Student: The target is a DUF4404 family protein from a Planctomycetaceae bacterium, possibly just one domain of it: MDTNELNDTLASLHEELTHGQELDEESRERLRVLLDDIRVALDGDPAERESPSSKDGSLGDRLQSAVVEFEAAHPHTSQLIGRIADGLSNMGI

The starting design is a 79-residue minibinder: SMERRVERSAEEFRRRVRAEFPGASEEVVEAVTAIFRHAFRSYLNTGNLDQALKRISFVAKYYGLSVDTVRRIFLEAIN

Modelled complex:
Amino acid sequence: MDTNELNDTLASLHEELTHGQELDEESRERLRVLLDDIRVALDGDPAERESPSSKDGSLGDRLQSAVVEFEAAHPHTSQLIGRIADGLSNMGI
Amino acid sequence: SMERRVERSAEEFRRRVRAEFPGASEEVVEAVTAIFRHAFRSYLNTGNLDQALKRISFVAKYYGLSVDTVRRIFLEAIN
């Protein structure tokens, strides 16, 4: 996945958040947090990041958890999250 | 088509999960199978087996299933 495909997938996920007729408020808030964290990761210099808690888990782990948790009720959203997780993994994030 | 291949392999995966984890509820079996479809579809699109195995490993841990067993079943089902 190249940067353009990653950005297209992120736009699709943002569209799901904005028009989330099928998303409950908890799922919507969780997606909002994930999208913000993804944007920070893509925009920032990973070497200069704050010293996060060692117990937070990587963004990659949080995305994998979200894929599993979203799959039952929101399979399209889960698929988008999974594609993003794959793309970030390829970038070393 | 790719979706037909994914569904055929998902049926084999489900069968093997039931055989290896006879105590697992139908809900757990169906949830792990759904993630199998996701992981296999991603593998067919990207060629990255390691990423697919990581995803299937995570769902195994999520439901308290043997990671090694679920990984083996995944590899058998995609042949």

Where do they meet?

Tutor: Binder helices 2 and 3 lie against a helical surface of the target, which includes hydrophobic V68, polar Q64, S78 and S89, and acidic D61, E71 and D86. All the structures and binding effects here are computed rather than measured.

Student: Is mutating the binder with H38Q and Q51S bad news for binding?

Tutor: No, it's predicted to be very good news. On helix 2, H38 hydrogen-bonds to the backbone of target S78 and rests against Q79, whereas Q38 bonds to target E71 and S78. Its amide can both donate and accept hydrogen bonds, which may suit this pair. On helix 3, Q51 packs against target D86 and bonds to S89, while the shorter serine only grazes the surface. Both mutations carry forward.

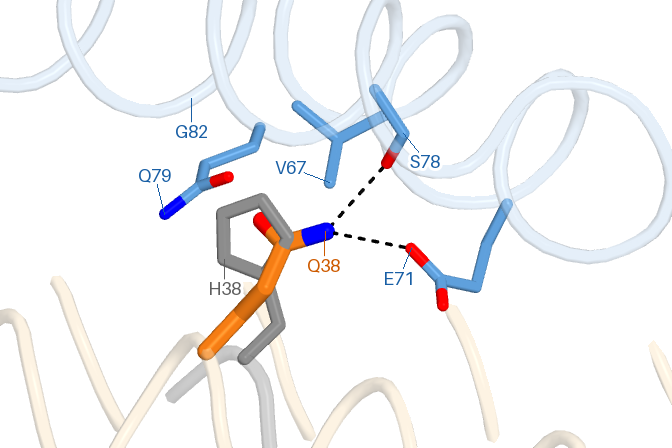
H38Q near target E71, S78 and Q79, with the old side chain gray, the new one orange and target residues blue. These views use one predicted model apiece and draw its polar contacts as dashes; the text goes by what most predictions agree on, which may be fewer bonds.

Student: If we make R55L and V59R, do we lose affinity?

Tutor: Yes, predicted affinity falls sharply. R55, on helix 3, hydrogen-bonds to target Q64 and the G82 backbone, packs against both and forms a salt bridge with D86. Nearby V59 touches target V68. The mutant has no reliable placement, but removing a salt bridge and putting a charge beside a valine could each hurt.

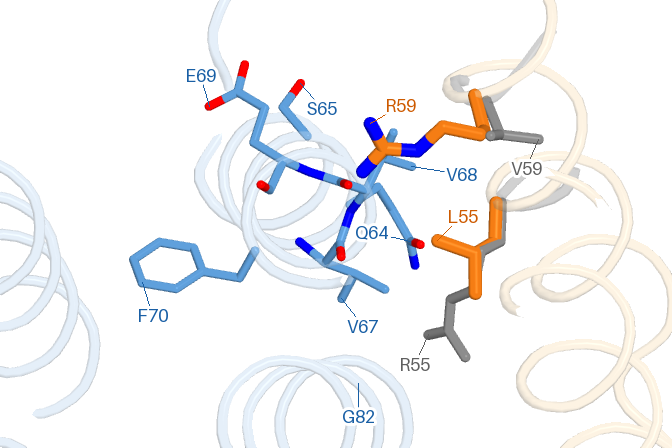
R55L and V59R laid onto the earlier design's pose, near target Q64, V68 and G82.

Student: With R55Q alone, would the binder lose its grip?

Tutor: Yes, its modelled grip loosens greatly. Glutamine keeps the hydrogen bond to target Q64 but loses G82 and D86, and binder F58 shifts from Q64 to V68. Polarity is apparently not enough without arginine's reach and charge.

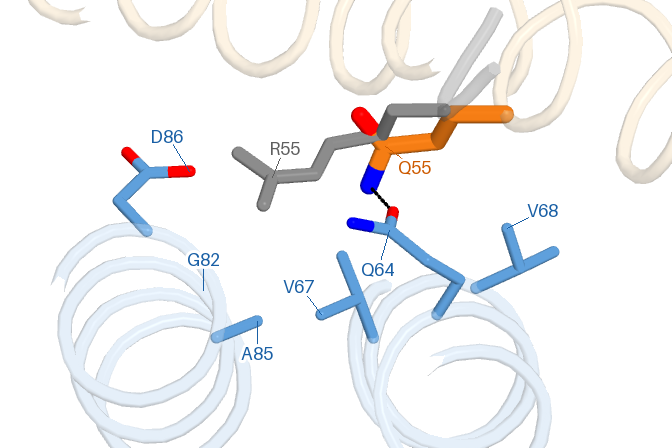
R55Q beside target Q64, G82 and D86.

Student: What does Y62R do to the strength of the complex?

Tutor: Nothing notable is predicted. Y62, on helix 3, lies against target V68 and E69. Arginine keeps only V68, with no salt bridge to E69. New contacts elsewhere, including hydrogen bonds from binder N48 to target N90 and binder S51 to target Q64, may compensate. Tyrosine stays.

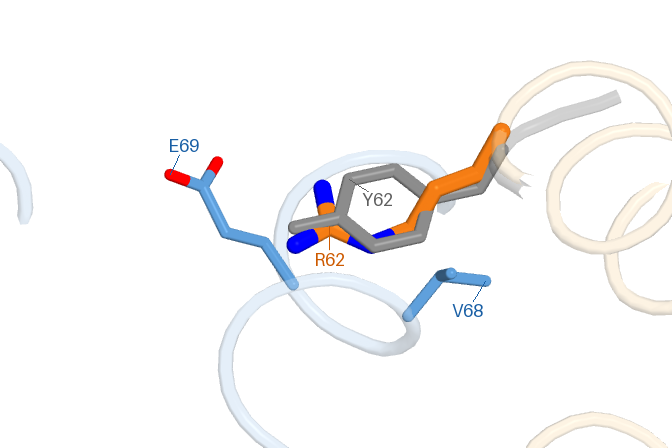
Y62R next to target V68 and E69.

Student: Would Q38D make the binder better?

Tutor: Probably not; it looks far worse in the prediction. The hydrogen bonds to target E71 and S78 disappear, and aspartate puts a negative charge close to E71. The likely repulsion comes on top of that loss, and a new bond from binder N48 to target S89 doesn't rescue it.

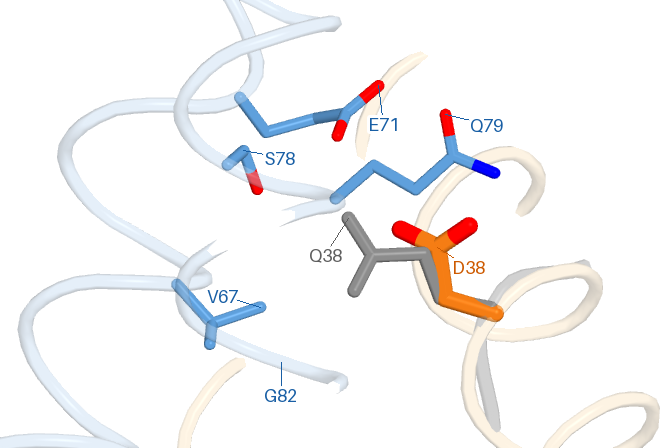
Q38D near target E71 and S78.

Student: Are D50G and Y62F together bad news?

Tutor: No, they're predicted to be good news, and this mutant becomes the best design so far. Position 50, on helix 3, makes no lasting target contact as either residue. F62 packs against target V68 and E69 as tyrosine does, so the hydroxyl seems dispensable. The contacts don't explain the gain, and neither mutation can be credited alone.

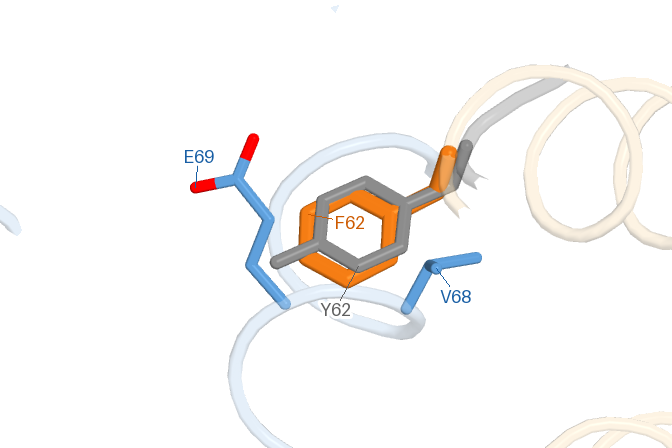
Y62F against target V68 and E69.

Student: If we make Q38N, do we lose affinity?

Tutor: Yes, computed affinity drops steeply. Asparagine still bonds to target E71, but lets go of S78 and Q79. Binder K54 also loses its salt bridge with target D61, and R55 its packing on Q64. The same amide on a chain one carbon shorter seemingly cannot span the site.

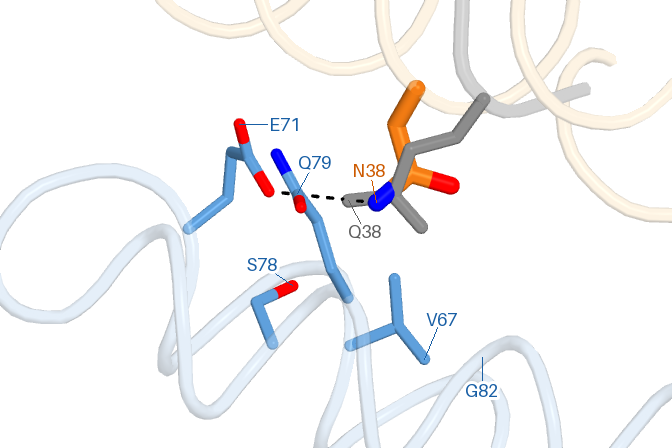
Q38N among target E71, S78 and Q79.

Student: Would a mutant with I35T and Q38R lose its grip?

Tutor: Yes, its grip is expected to loosen a great deal. I35, on helix 2, nestles against target V67, V68 and E71, and threonine offers less hydrophobic surface. Arginine could in principle pair with E71, but may be too large for glutamine's place. With no trustworthy pose for the mutant, either explanation is tentative.

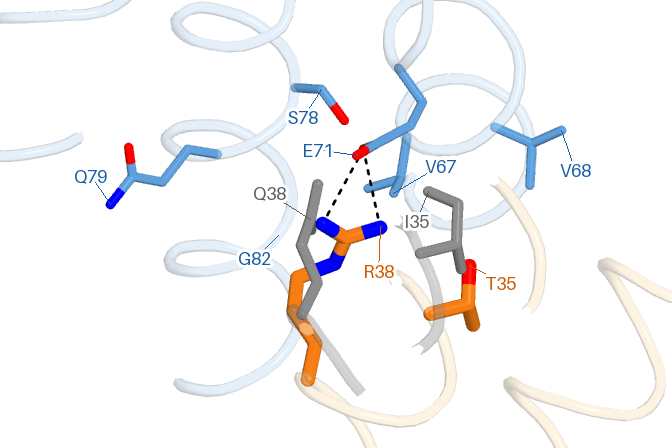
I35T and Q38R near target V67, V68, E71 and S78.

Student: What do K54L and F58L do to the strength of the complex?

Tutor: They weaken it greatly in the prediction. On helix 3, K54 packs against target D61 and Q64 and forms a salt bridge with D61, while F58 covers D61, Q64 and S65. The leucines supply neither a charge nor a flat ring, which may be why this mutant finds no convincing position on the target.

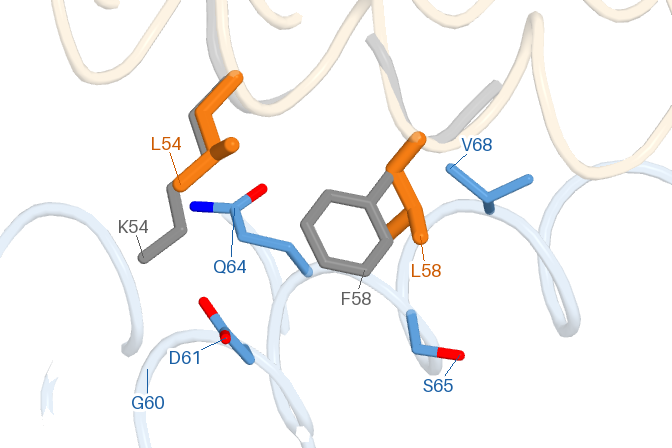
K54L and F58L laid onto the earlier design's pose, beside target D61, Q64 and S65.

Student: Would S42Y make the binder better?

Tutor: Probably not; its computed binding is far worse. S42, on helix 2, hydrogen-bonds to target D86, whereas tyrosine merely leans against it. Both carry a hydroxyl, but the large ring presumably holds it in the wrong place for this carboxylate.

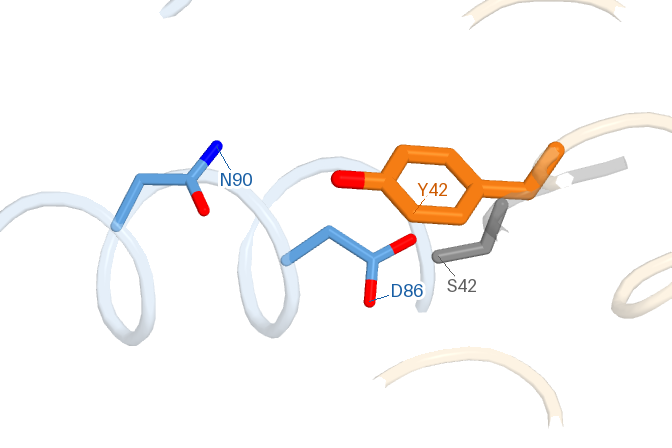
S42Y near target D86 and N90.

Student: Are A34S and R55E bad news for binding?

Tutor: Yes, very bad news, as predicted. A34, on helix 2, packs against target E71, and serine makes that small side chain polar. R55E turns the partner of target D86 into a like charge. The mutant has no dependable pose. Charge reversal is the likelier culprit, given R55Q, but the effect of A34S isn't isolated.

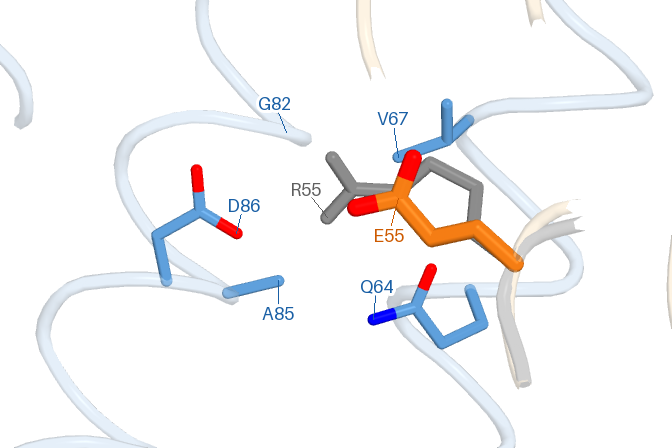
R55E laid onto the earlier design's pose, near target Q64, G82 and D86.

Student: If we make S51Q, restoring the original residue, do we lose affinity?

Tutor: No, we gain predicted affinity, and this is now the best design so far. Serine hardly reaches the target. Glutamine hydrogen-bonds to target D86, S89 and the A85 backbone, and packs against S89. That suggests the earlier gain from H38Q and Q51S came from H38Q, although the rest of the binder has changed a little since.

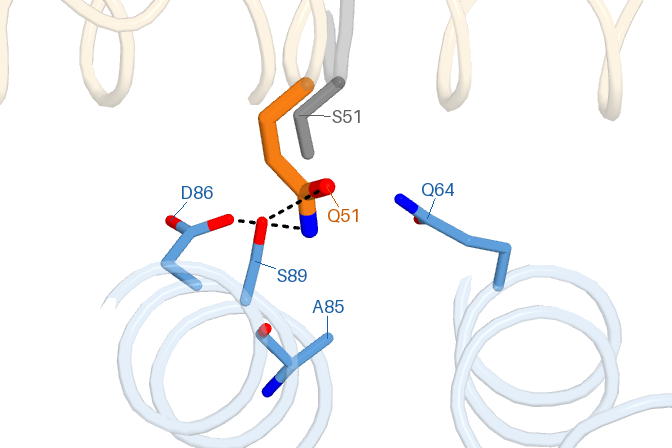
S51Q facing target A85, D86 and S89.

Student: With K54R and F58I, would the binder lose its grip?

Tutor: Yes, its modelled grip loosens. R54 keeps the salt bridge to target D61 but no longer packs against Q64. I58 touches target Q64 and V68, giving up the ring's contacts with D61 and S65. Binder Q51 also loses its bond to target D86, and R55 its packing on G82. Keeping charge and hydrophobicity seems insufficient when the shapes change.

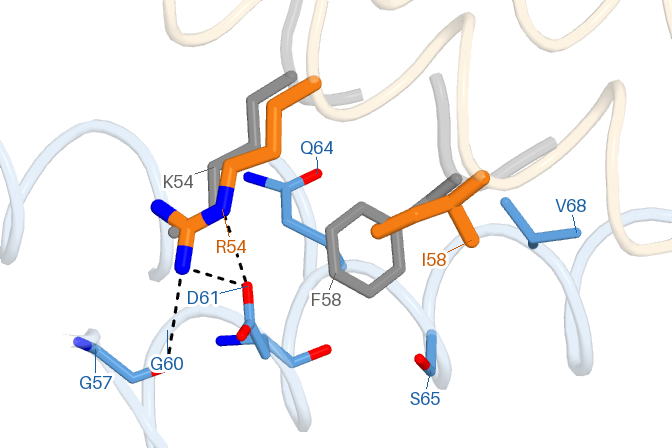
K54R and F58I near target D61, Q64, S65 and V68.

Student: What do F58Y and V59I do to the strength of the complex?

Tutor: They're predicted to weaken it a lot. Y58 gains a hydrogen bond to target D61 but leaves S65, while I59 touches target V68 just as valine does. Binder I35 loses target V67, and Q51 loses the A85 backbone. The extra bulk may nudge both helices out of place.

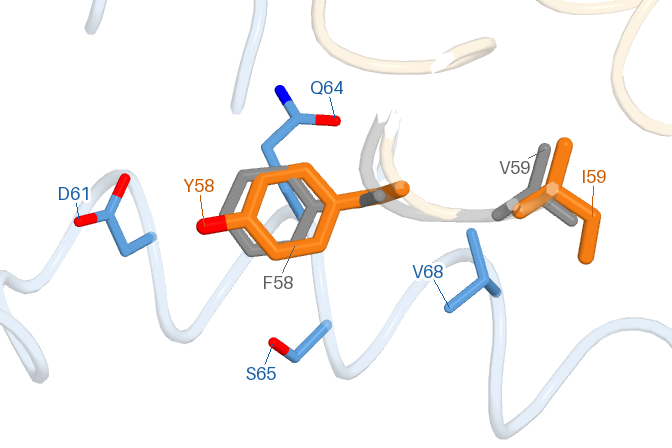
F58Y and V59I beside target D61, Q64, S65 and V68.

Student: Would F58Y by itself make the binder better?

Tutor: Probably not; its predicted binding is worse. Here tyrosine packs against target Q64 and S65 but loses D61, and its hydroxyl finds no partner. The drop is smaller than for the double mutant, suggesting that V59I adds to the damage there.

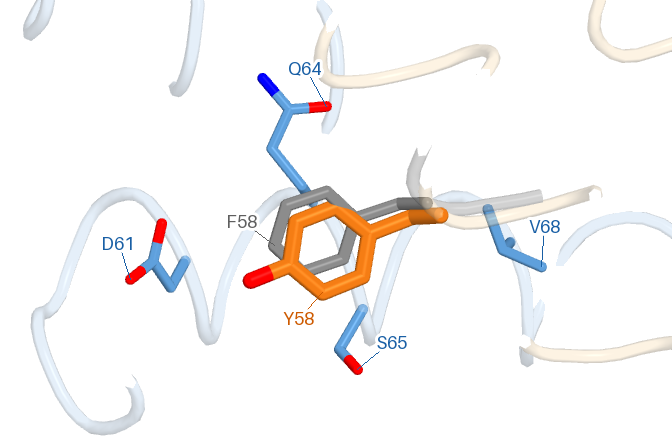
F58Y against target D61, Q64 and S65.

Student: Is R55Q bad news now that the binder has G50, Q51 and F62?

Tutor: Yes, the prediction is again very bad news, and this time the mutant cannot be placed with confidence. Even with Q51 bonding to target D86 in the best design so far, arginine's links to Q64, G82 and D86 appear to be needed.

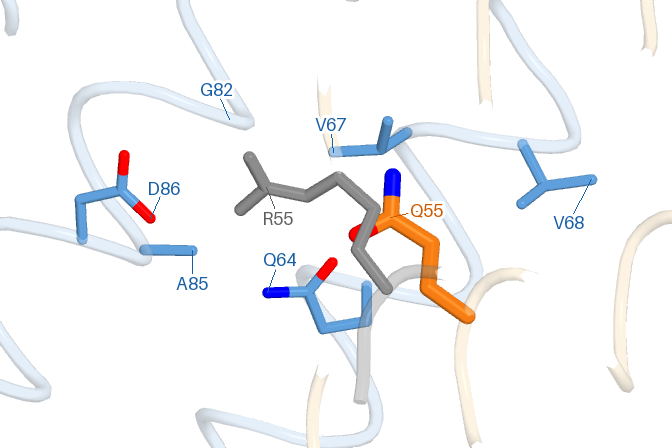
R55Q near target Q64, G82, A85 and D86.

Student: If we make R55W, do we lose affinity?

Tutor: Yes, expected affinity falls a long way, and no credible pose emerges. Tryptophan is large, but it is rigid and uncharged, so it cannot replace the salt bridge to target D86. Size alone seems no substitute for arginine's flexible chain and charged tip.

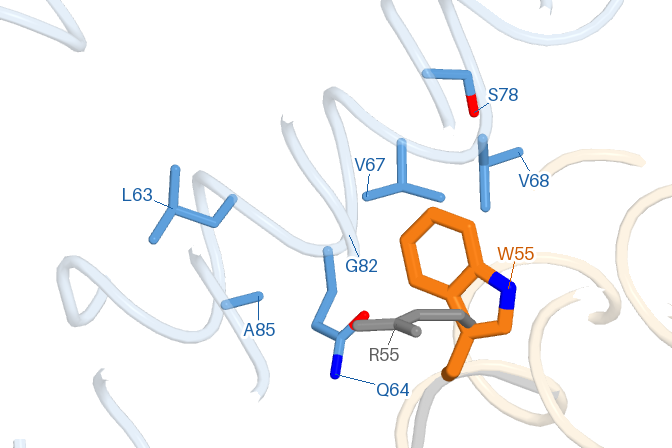
R55W laid onto the earlier design's pose, near target Q64, G82 and A85.

Student: Would a mutant with F58H and V59I lose its grip?

Tutor: Yes, its computed grip loosens. H58 hydrogen-bonds to target D61 and packs against Q64 and V68, leaving S65, and I59 stays on V68. Meanwhile binder I35 loses target V67, and Q51 loses its bonds to D86 and S89. As in the other V59I mutant, a new bond to D61 doesn't appear to repay the losses elsewhere.

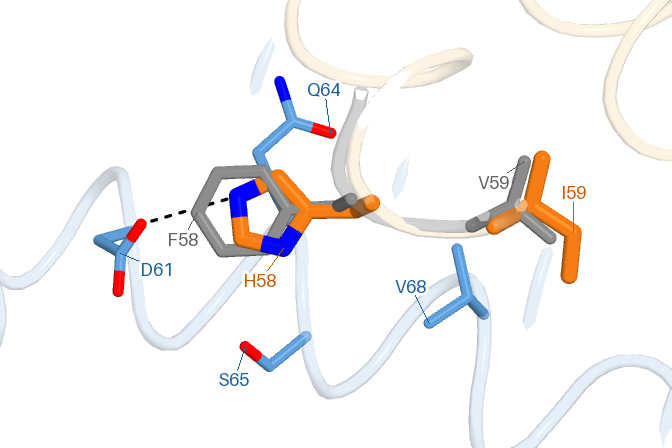
F58H and V59I near target D61, Q64, S65 and V68.

Student: Which design comes out best overall?

Tutor: The one with H38Q, D50G and Y62F, and with Q51 restored. It is predicted to bind far better than the start, with a confidently modelled interface: SMERRVERSAEEFRRRVRAEFPGASEEVVEAVTAIFRQAFRSYLNTGNLGQALKRISFVAKFYGLSVDTVRRIFLEAIN

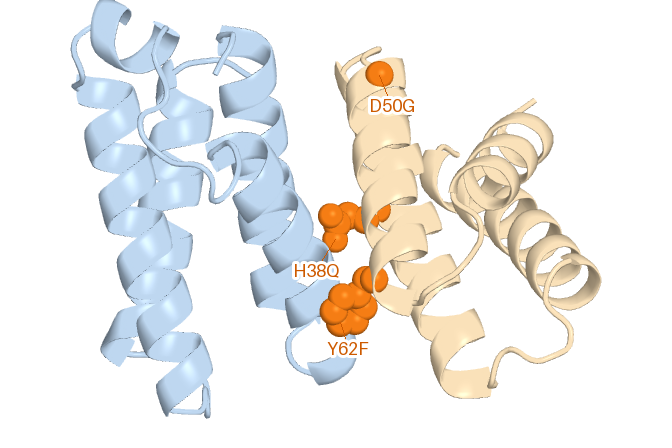
The whole final complex, with the target pale blue, the binder pale orange and side chains that differ from the start as orange spheres.

Student: So what does this target want from a binder?

Tutor: The predictions favor polar side chains with the right reach. Binder R55 links target Q64, G82 and D86, and every mutant replacing it fares far worse. Glutamine suits position 38, where it bonds to target S78 in the final design and to E71 as well in earlier ones. Q51 reaches target A85, D86 and S89, while small S42 bonds to D86. K54 pairs with target D61, though it is never changed alone.

For packing, they favor phenylalanine at 58, over target D61, Q64 and S65, with binder I35, V59 and F62 around target V68, and A34 against E71. The evidence for 34, 35 and 59 comes only from paired mutations. Position 62 is more tolerant, and G50 is favored only in company with F62.

They argue against acidic residues facing target E71 or D86, shorter side chains at 38 or 51, a bulky ring at 42, and trading the fit of F58 and V59 for an extra hydrogen bond.